Redesigning a minibinder against a 3-hydroxyacyl-CoA dehydrogenase NAD binding domain

The starting design is a 78-residue minibinder that lays its second helix across a largely hydrophobic surface of the target and pairs two short strands with the target's own. The target is a 3-hydroxyacyl-CoA dehydrogenase NAD binding domain protein from Trichostrongylidae, possibly just one domain of it. All structures and binding effects described here are computed predictions, not measurements.

Target sequence: MRQLTLCADVPSAVCNAVYIIEAVVEKKEVKEAIFTEAQNHCPPNALLITNTSSIRLVDLLPSMRDHARFAGLHFFNPVPVMKLVEVVSTPETSNETHQKLVDFCKSLGKQPVSCKVC

Starting binder sequence: SLESKKIKKFKKRIKKNAKKLGLDAKEVLKYFDFLLDIAELVLERRELGYSHDMVMIFDKNINPLALAIEPSSSSSSQ

The two are predicted to dock like this:
């Protein structure tokens, strides 16, 4: 049986998470609200990740408590067959966070490519 | 399976709620399908011994908020 759970609230979903991937609507204020709530309940070492294609990651930084653990992951459709994944860093994303995301993508059988945004 | 049935019901709710909010329901469902594809990859790799504790968060207003892949055991200190 799969270990996938549909959670009804953010606190119960994130309280033991290592990778937190946000996929809400492409509205900055909605993403900021979600990240704020997740950060109040997640472990301090969790990675905060957005899959946004339309919002600059640097514009989300003011809502981040720990800029070093914030980054992006951009998968390409069709996801099951496309090997390319962009691992997106801000100037403040730590090397450790970046490398963890590269390793995560490789573990999924993907070919990660590093991208930096300002 | 029952899990597939739950996901199908969840998609119907996402579509209905996206329309209520004036959002493009087709685009919102593409995000959900995209994240389900990632979750499936993670679950397949857990059977191979990789340990990835992951949460994907959807819009609260669209319903239910998160897909959680259960964390690995954390009893390492005892």
């Amino acid at each position: 049986m799969r270990q996938l759970t549909l959670c009804a609230d953010v606190p119960s979903a994130v309280c033991n998470a290592v990778y937190i991937i946000e996929a809400v609507v492409e509205k900055k204020e909605v993403k900021e609200a979600i990240f704020t709530e997740a950060q109040n309940h997640c472990p301090p070492n969790a990675l905060l990740i957005t899959n946004t294609s339309s919002i600059r990651l640097v514009d989300l930084l003011p809502s981040m408590r720990d800029h070093a653990r914030f980054a992006g992951l951009h998968f390409f459709n069709p996801v099951p067959v496309m090997k390319l994944v962009e691992v997106v860093s801000t100037p403040e994303t730590s090397n450790e966070t970046h490398q963890k995301l590269v390793d995560f993508c490789k573990s999924l059988g993907k070919q990660p490519v590093s991208c930096k945004v300002c | 399976s029952l899990e597939s049935k739950k996901i199908k019901k969840f998609k119907k709710r996402i579509k209905k709620n996206a329309k209520k909010l004036g959002l493009d329901a087709k685009e919102v469902l593409k995000y959900f399908d995209f994240l389900l594809d990632i979750a499936e990859l993670v679950l397949e790799r857990r059977e191979l011994g990789y340990s990835h504790d992951m949460v994907m968060i959807f819009d609260k207003n669209i319903n239910p908020l998160a897909l959680a892949i259960e964390p690995s055991s954390s009893s390492s200190s005892q």

On the binder's second helix, Phe34, Ile38 and Val42 cover a patch formed by target Phe75, Val79, Phe104 and Leu108. The binder's first strand makes backbone hydrogen bonds with target Tyr19, Ile21 and Ala23, and its second does so with target Thr5 and Cys7. Every replacement is made in the binder, and each round is compared with the current lead, the best design up to that point.

Round 1 makes the replacement N61Y in a loop, where Asn61 has no lasting contact with the target. Predicted affinity is essentially unchanged. The tyrosine reaches target Val30, while binder Leu65 leaves target Ala8, so the gain and loss may cancel. The starting design remains the current lead.

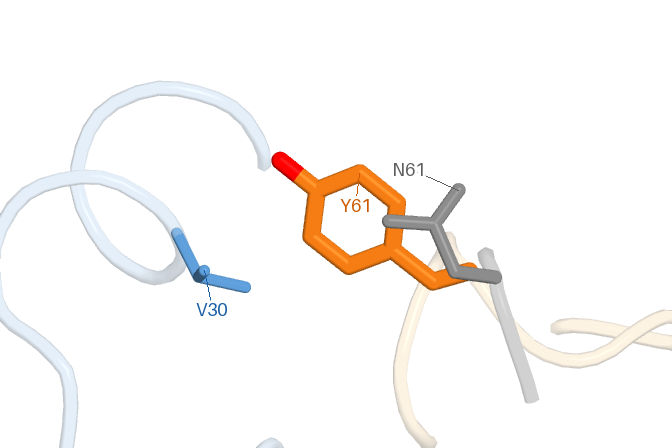
N61Y beside target Val30, with the old side chain in gray, the new one in orange and the target in blue. Here and below, any dashes link polar atoms that lie close in one sampled model; the text follows the consensus of the predictions, so the two can differ.

Round 2 combines Y31N and I57L. Tyr31, in the second helix, rests on target Glu26. Ile57, in the first strand, sits against target Ile20 and Ile34 and pairs its backbone with Ile21 and Ala23. Predicted affinity rises, and both replacements are carried forward. Asn31 hydrogen bonds to the backbone of target Ala23 and Val24, and binder Glu27 picks up target Val25 and Glu26, whereas Leu57 only grazes target Ile21. A small amide may suit this stretch of backbone better than a bulky ring, but the two effects cannot be separated.

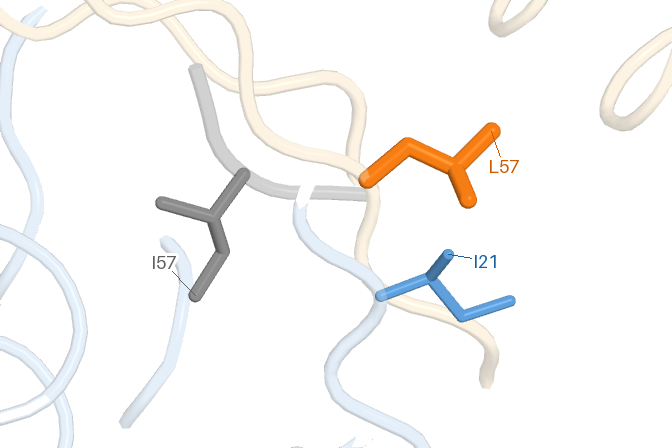
I57L near target Ile21, with the old binder superimposed on the new pose.

Round 3 tries L2W with L41N. Leu2, near the binder's amino terminus, has no regular partner, and Leu41, in the second helix, brushes target Val79, Pro80, Leu108 and Lys110. Predicted affinity falls, so the pair is dropped. Trp2 lies against target Arg2, and Asn41 contacts target Leu108 and hydrogen bonds to its backbone. Placing a polar group in mostly nonpolar surroundings may cost more than that bond returns, though the tryptophan could also be responsible.

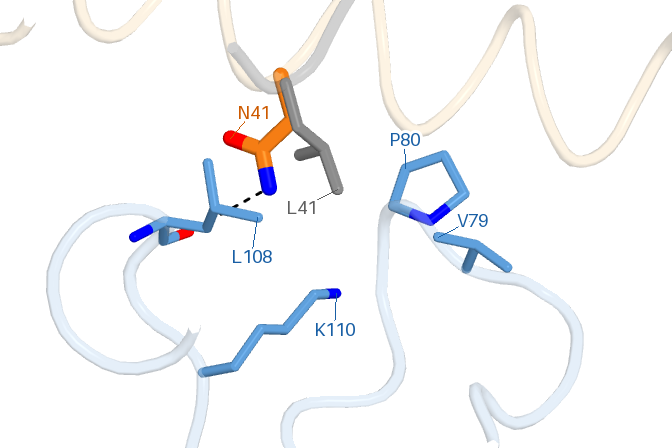
L41N among target Val79, Pro80, Leu108 and Lys110.

Round 4 reverses a charge in the second helix with E47R, where Glu47 forms a salt bridge with target Arg2. Predicted affinity holds steady, and the current lead stays. Arg47 finds no stable partner, which suggests that the bridge is worth little, as is common for ion pairs exposed to water.

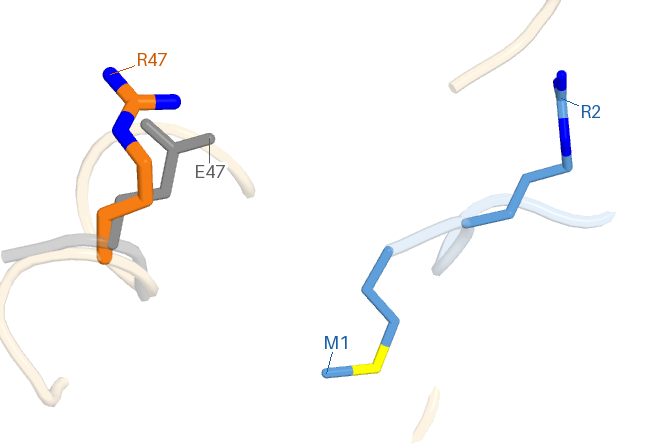
E47R near target Met1 and Arg2.

Round 5 replaces the same bridging glutamate through E47K. Again predicted affinity hardly moves, and Glu47 is retained. Lys47 makes no persistent contact, while binder Arg46 settles against target Gln3 and binder Val42 loses target Phe104. With both positive residues tolerated, the charge here appears to matter little.

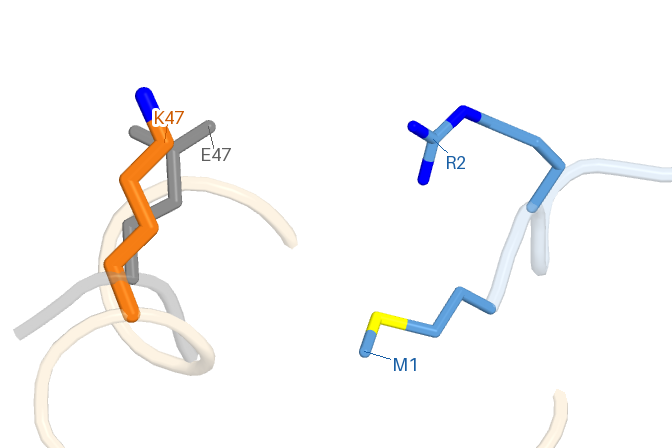
E47K near target Met1 and Arg2.

Round 6 shortens a side chain in the first strand with V55A. In the current lead, Val55 only skims target Tyr19 and Ile21. Predicted affinity rises, making this design the current lead. Ala55 nestles against target Ala13 and Val14 and forms backbone hydrogen bonds with Tyr19 and Ile21, while binder Leu57 gains target Val14. Valine makes those bonds in the starting design, so the likely lesson depends on context: after the round 2 replacements, a methyl group lets the strand seat more closely.

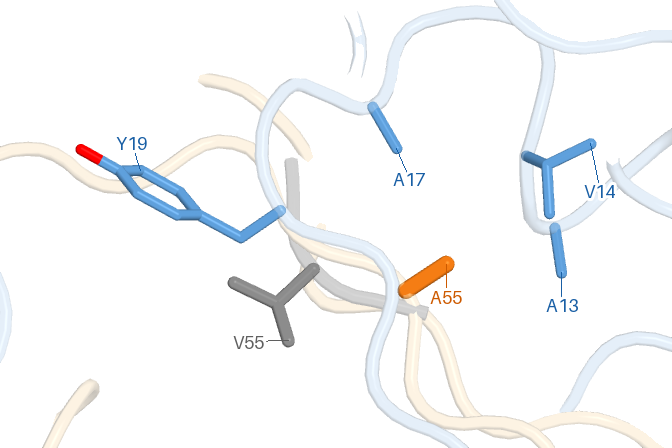
V55A with target Ala13, Val14, Ala17 and Tyr19, the old binder overlaid on the new pose.

Round 7 pairs D37V with L65F. Asp37, in the second helix, lies on target Val79 and Pro80, and loop residue Leu65 touches target Ala8. The result is a fall in predicted affinity, and neither is kept. Both new side chains have the same partners as before, and binder Leu57 loses target Val14. The more hydrophobic pair apparently finds nothing further to bury, although which replacement does the harm is unclear.

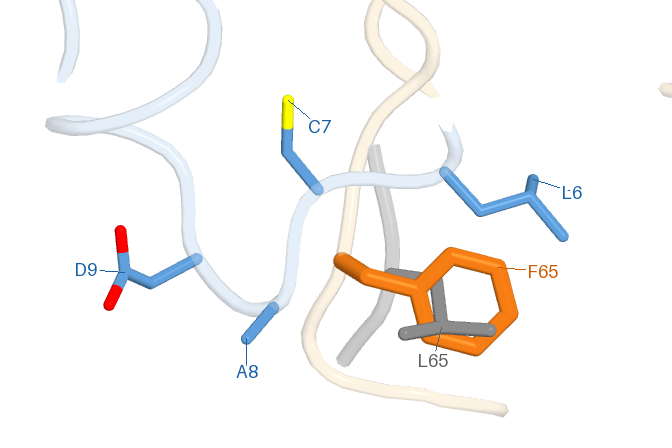
L65F beside target Leu6, Cys7, Ala8 and Asp9.

Round 8 introduces E70Y in the loop after the second strand. Glu70 pairs its backbone with target Gln3 and hydrogen bonds to Thr5. Predicted affinity stays level, leaving the current lead in place. Tyr70 instead lies on target Asn16 and Ala17 and bonds to the backbone of Ala13, probably an even trade.

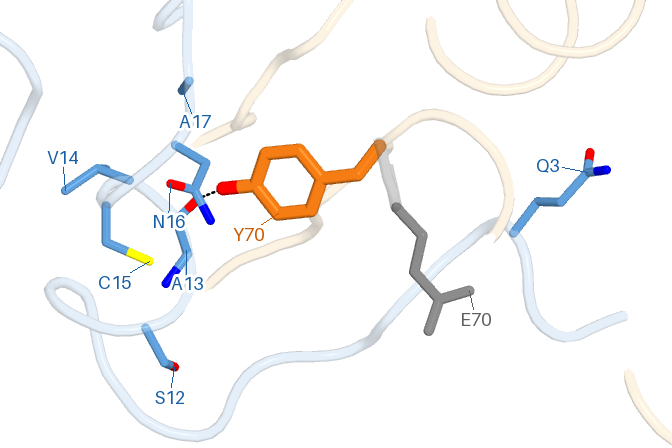
E70Y with target Gln3 and the stretch from Ser12 to Ala17.

Round 9 makes L41K, replacing the leucine that lightly touches target Val79, Pro80, Leu108 and Lys110. Predicted affinity falls, and leucine stays. Lys41 rests against target Leu108, but it brings a charge close to nonpolar residues and to the positive target Lys110. Taken with round 3, this suggests that the position prefers a hydrophobic side chain even though its contacts are faint.

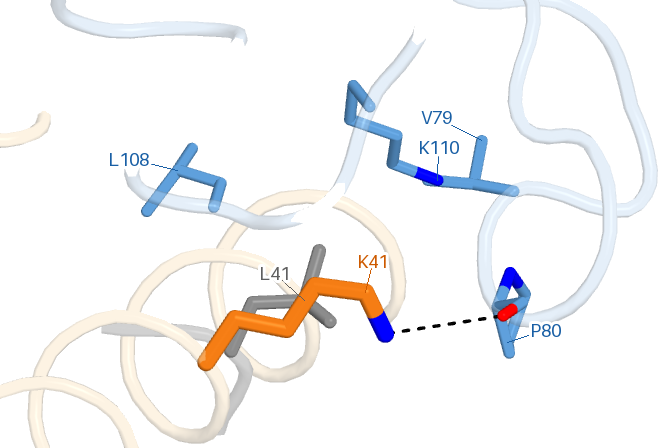
L41K among target Val79, Pro80, Leu108 and Lys110.

Round 10 combines D37Q and I69F. Asp37 sits on target Val79 and Pro80, and Ile69, in the second strand, just reaches target Gln3 and Leu4. No clear change in predicted affinity follows, so the pair is set aside. Gln37 keeps the same partners, Phe69 leans on target Leu4, and binder Pro64 meets target Ala8. Binder Arg45, Met54 and Leu57 each give up some packing, which may offset those gains.

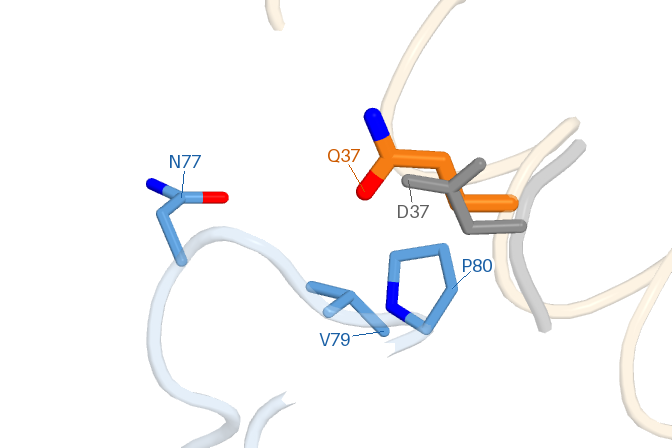
D37Q near target Asn77, Val79 and Pro80.

Round 11 tests R45F with Y50W. Arg45, in the second helix, lies along target Ser107 and Leu108 and hydrogen bonds to the Ser107 backbone. Binder Tyr50, in the following loop, touches the same serine. Predicted affinity falls, and both are discarded. Phe45 retains only target Leu108, while Trp50 spreads over target Tyr19, Phe104 and Ser107. Binder His52 loses its hold on those last two, so the tryptophan may be displacing a useful neighbor, though losing the arginine's hydrogen bond could matter as much.

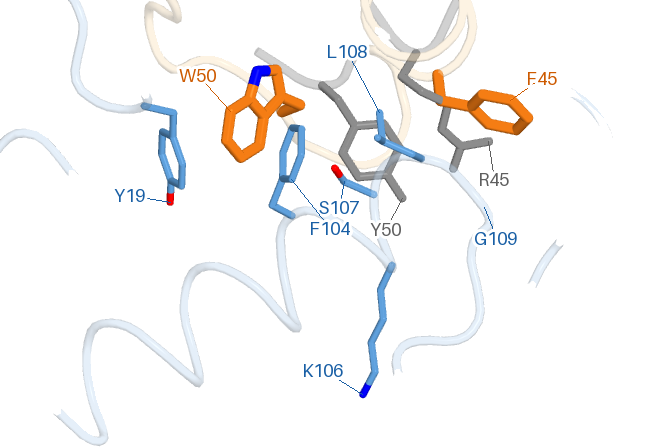
R45F and Y50W with target Tyr19, Phe104, Ser107 and Leu108.

Round 12 makes M56L in the first strand, where Met56 has only glancing contact with target Leu4 and Ile21. Predicted affinity rises, and the replacement joins the current lead. Leu56 fits against target Ile21, and binder Leu57 gains target Val10. Leucine is branched and less flexible than methionine, so it plausibly fills this hydrophobic space with less loss of freedom.

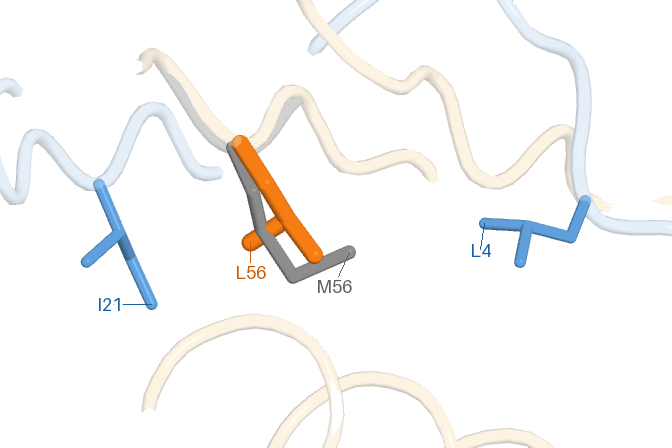
M56L beside target Leu4 and Ile21.

Round 13 brings together N31I and M54F. Asn31 hydrogen bonds to the backbone of target Ala23 and Val24, and Met54, in the first strand, sits among target Tyr19, Ile21 and Phe104. Predicted affinity falls sharply, and the current lead stands. Ile31 still touches target Ala23 but cannot make the side-chain hydrogen bonds, and Phe54 has the same neighbors as methionine. Lost polar bonds, crowding by a rigid ring, or both may outweigh the contacts gained elsewhere.

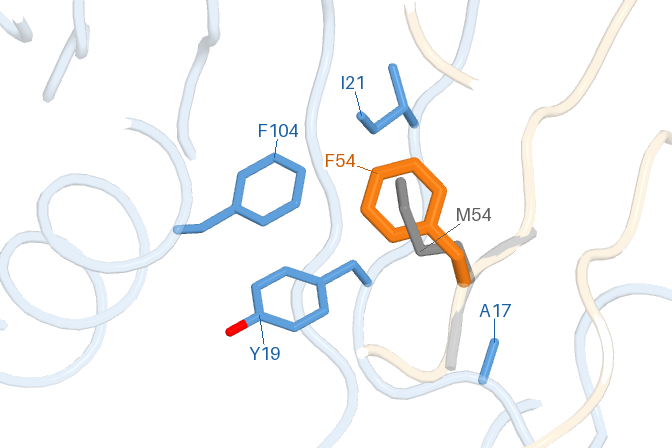
M54F with target Ala17, Tyr19, Ile21 and Phe104.

Round 14 makes M54V alone, shortening the side chain that meets target Tyr19, Ile21 and Phe104. Predicted affinity is about the same, and methionine is retained. Val54 keeps target Tyr19 and Phe104 but no longer reaches Ile21, with mixed gains and losses elsewhere. The site seems to accept a smaller hydrophobic residue, which leaves open whether it accepts a larger one.

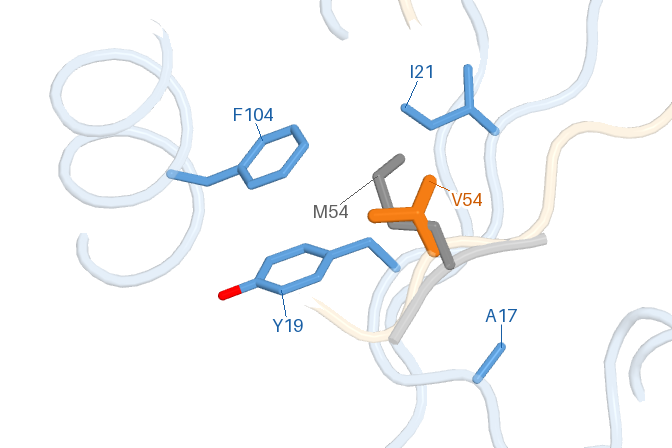
M54V with target Ala17, Tyr19, Ile21 and Phe104.

Round 15 adds one carbon with V42I, where Val42 in the second helix presses on target Phe104 and Leu108. Predicted affinity falls, so valine stays. Although larger, Ile42 merely grazes target Leu108, and binder His52 and Leu57 lose target Tyr19 and Val10 respectively. The extra bulk probably keeps the helix from seating as before.

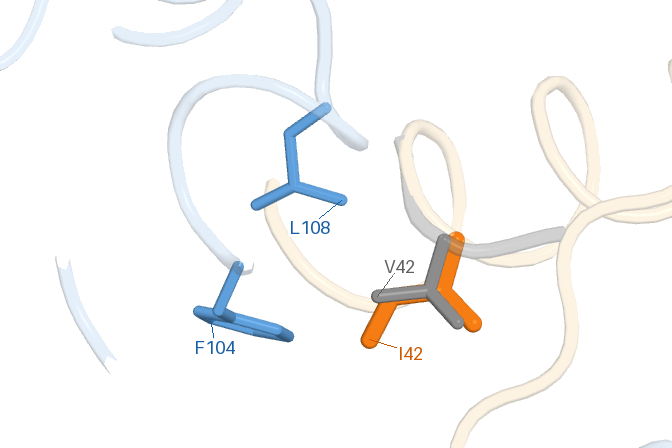
V42I beside target Phe104 and Leu108.

Round 16 combines F10I and L65E. Phe10, in the first helix, rests on target Leu6, and loop residue Leu65 now contacts target Leu4 and Leu6. Predicted affinity rises, and both enter the current lead. Ile10 keeps target Leu6, Glu65 lies against target Leu6 and Cys7, and binder Lys60 settles onto target Val10, Ile34 and Glu37. Meanwhile binder Glu27 loses target Val25 and Glu26, and Asn31 loses its bond to target Ala23. A better seated loop may explain the gain, but neither replacement can take the credit alone.

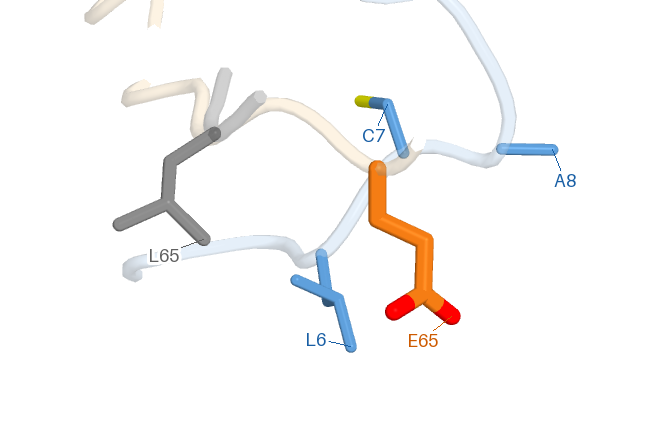
L65E with target Leu6, Cys7 and Ala8, the old binder superimposed on the new pose.

The best design overall comes from round 16 and carries F10I, Y31N, V55A, M56L, I57L and L65E. Its predicted affinity is far above that of the starting design, and its interface is modelled with confidence.

Final binder sequence: SLESKKIKKIKKRIKKNAKKLGLDAKEVLKNFDFLLDIAELVLERRELGYSHDMALLFDKNINPEALAIEPSSSSSSQ

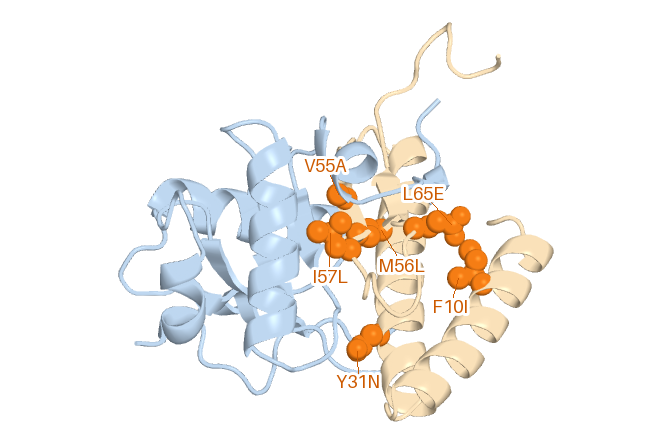
The final complex, with the target in pale blue, the binder in pale orange and the side chains that differ from the start as orange spheres.

The predictions favor a binder that pairs backbones with the target in two places: binder Asp53, Ala55 and Leu57 along target Val18 to Ala23, and binder Ala66 and Ala68 along target Cys7 and Thr5. Around the first pairing they favor hydrophobic side chains of modest size, with methionine or valine at binder position 54, alanine at 55 and leucine at 56. Binder Leu57, Asn31, Ile10 and Glu65 also belong to the favored design, though each is supported only as half of a pair.

On the second helix, the modelled interface rests on nonpolar binder Phe34, Ile38 and Val42 covering target Phe75, Val79, Phe104 and Leu108, with binder Arg45 and His52 engaging target Ser107. The charge at binder position 47 and the loop positions 61 and 70 appear forgiving. The predictions argue against extra bulk at 42, against lysine and perhaps other polar residues at 41, and against the combinations D37V with L65F, R45F with Y50W and, above all, N31I with M54F.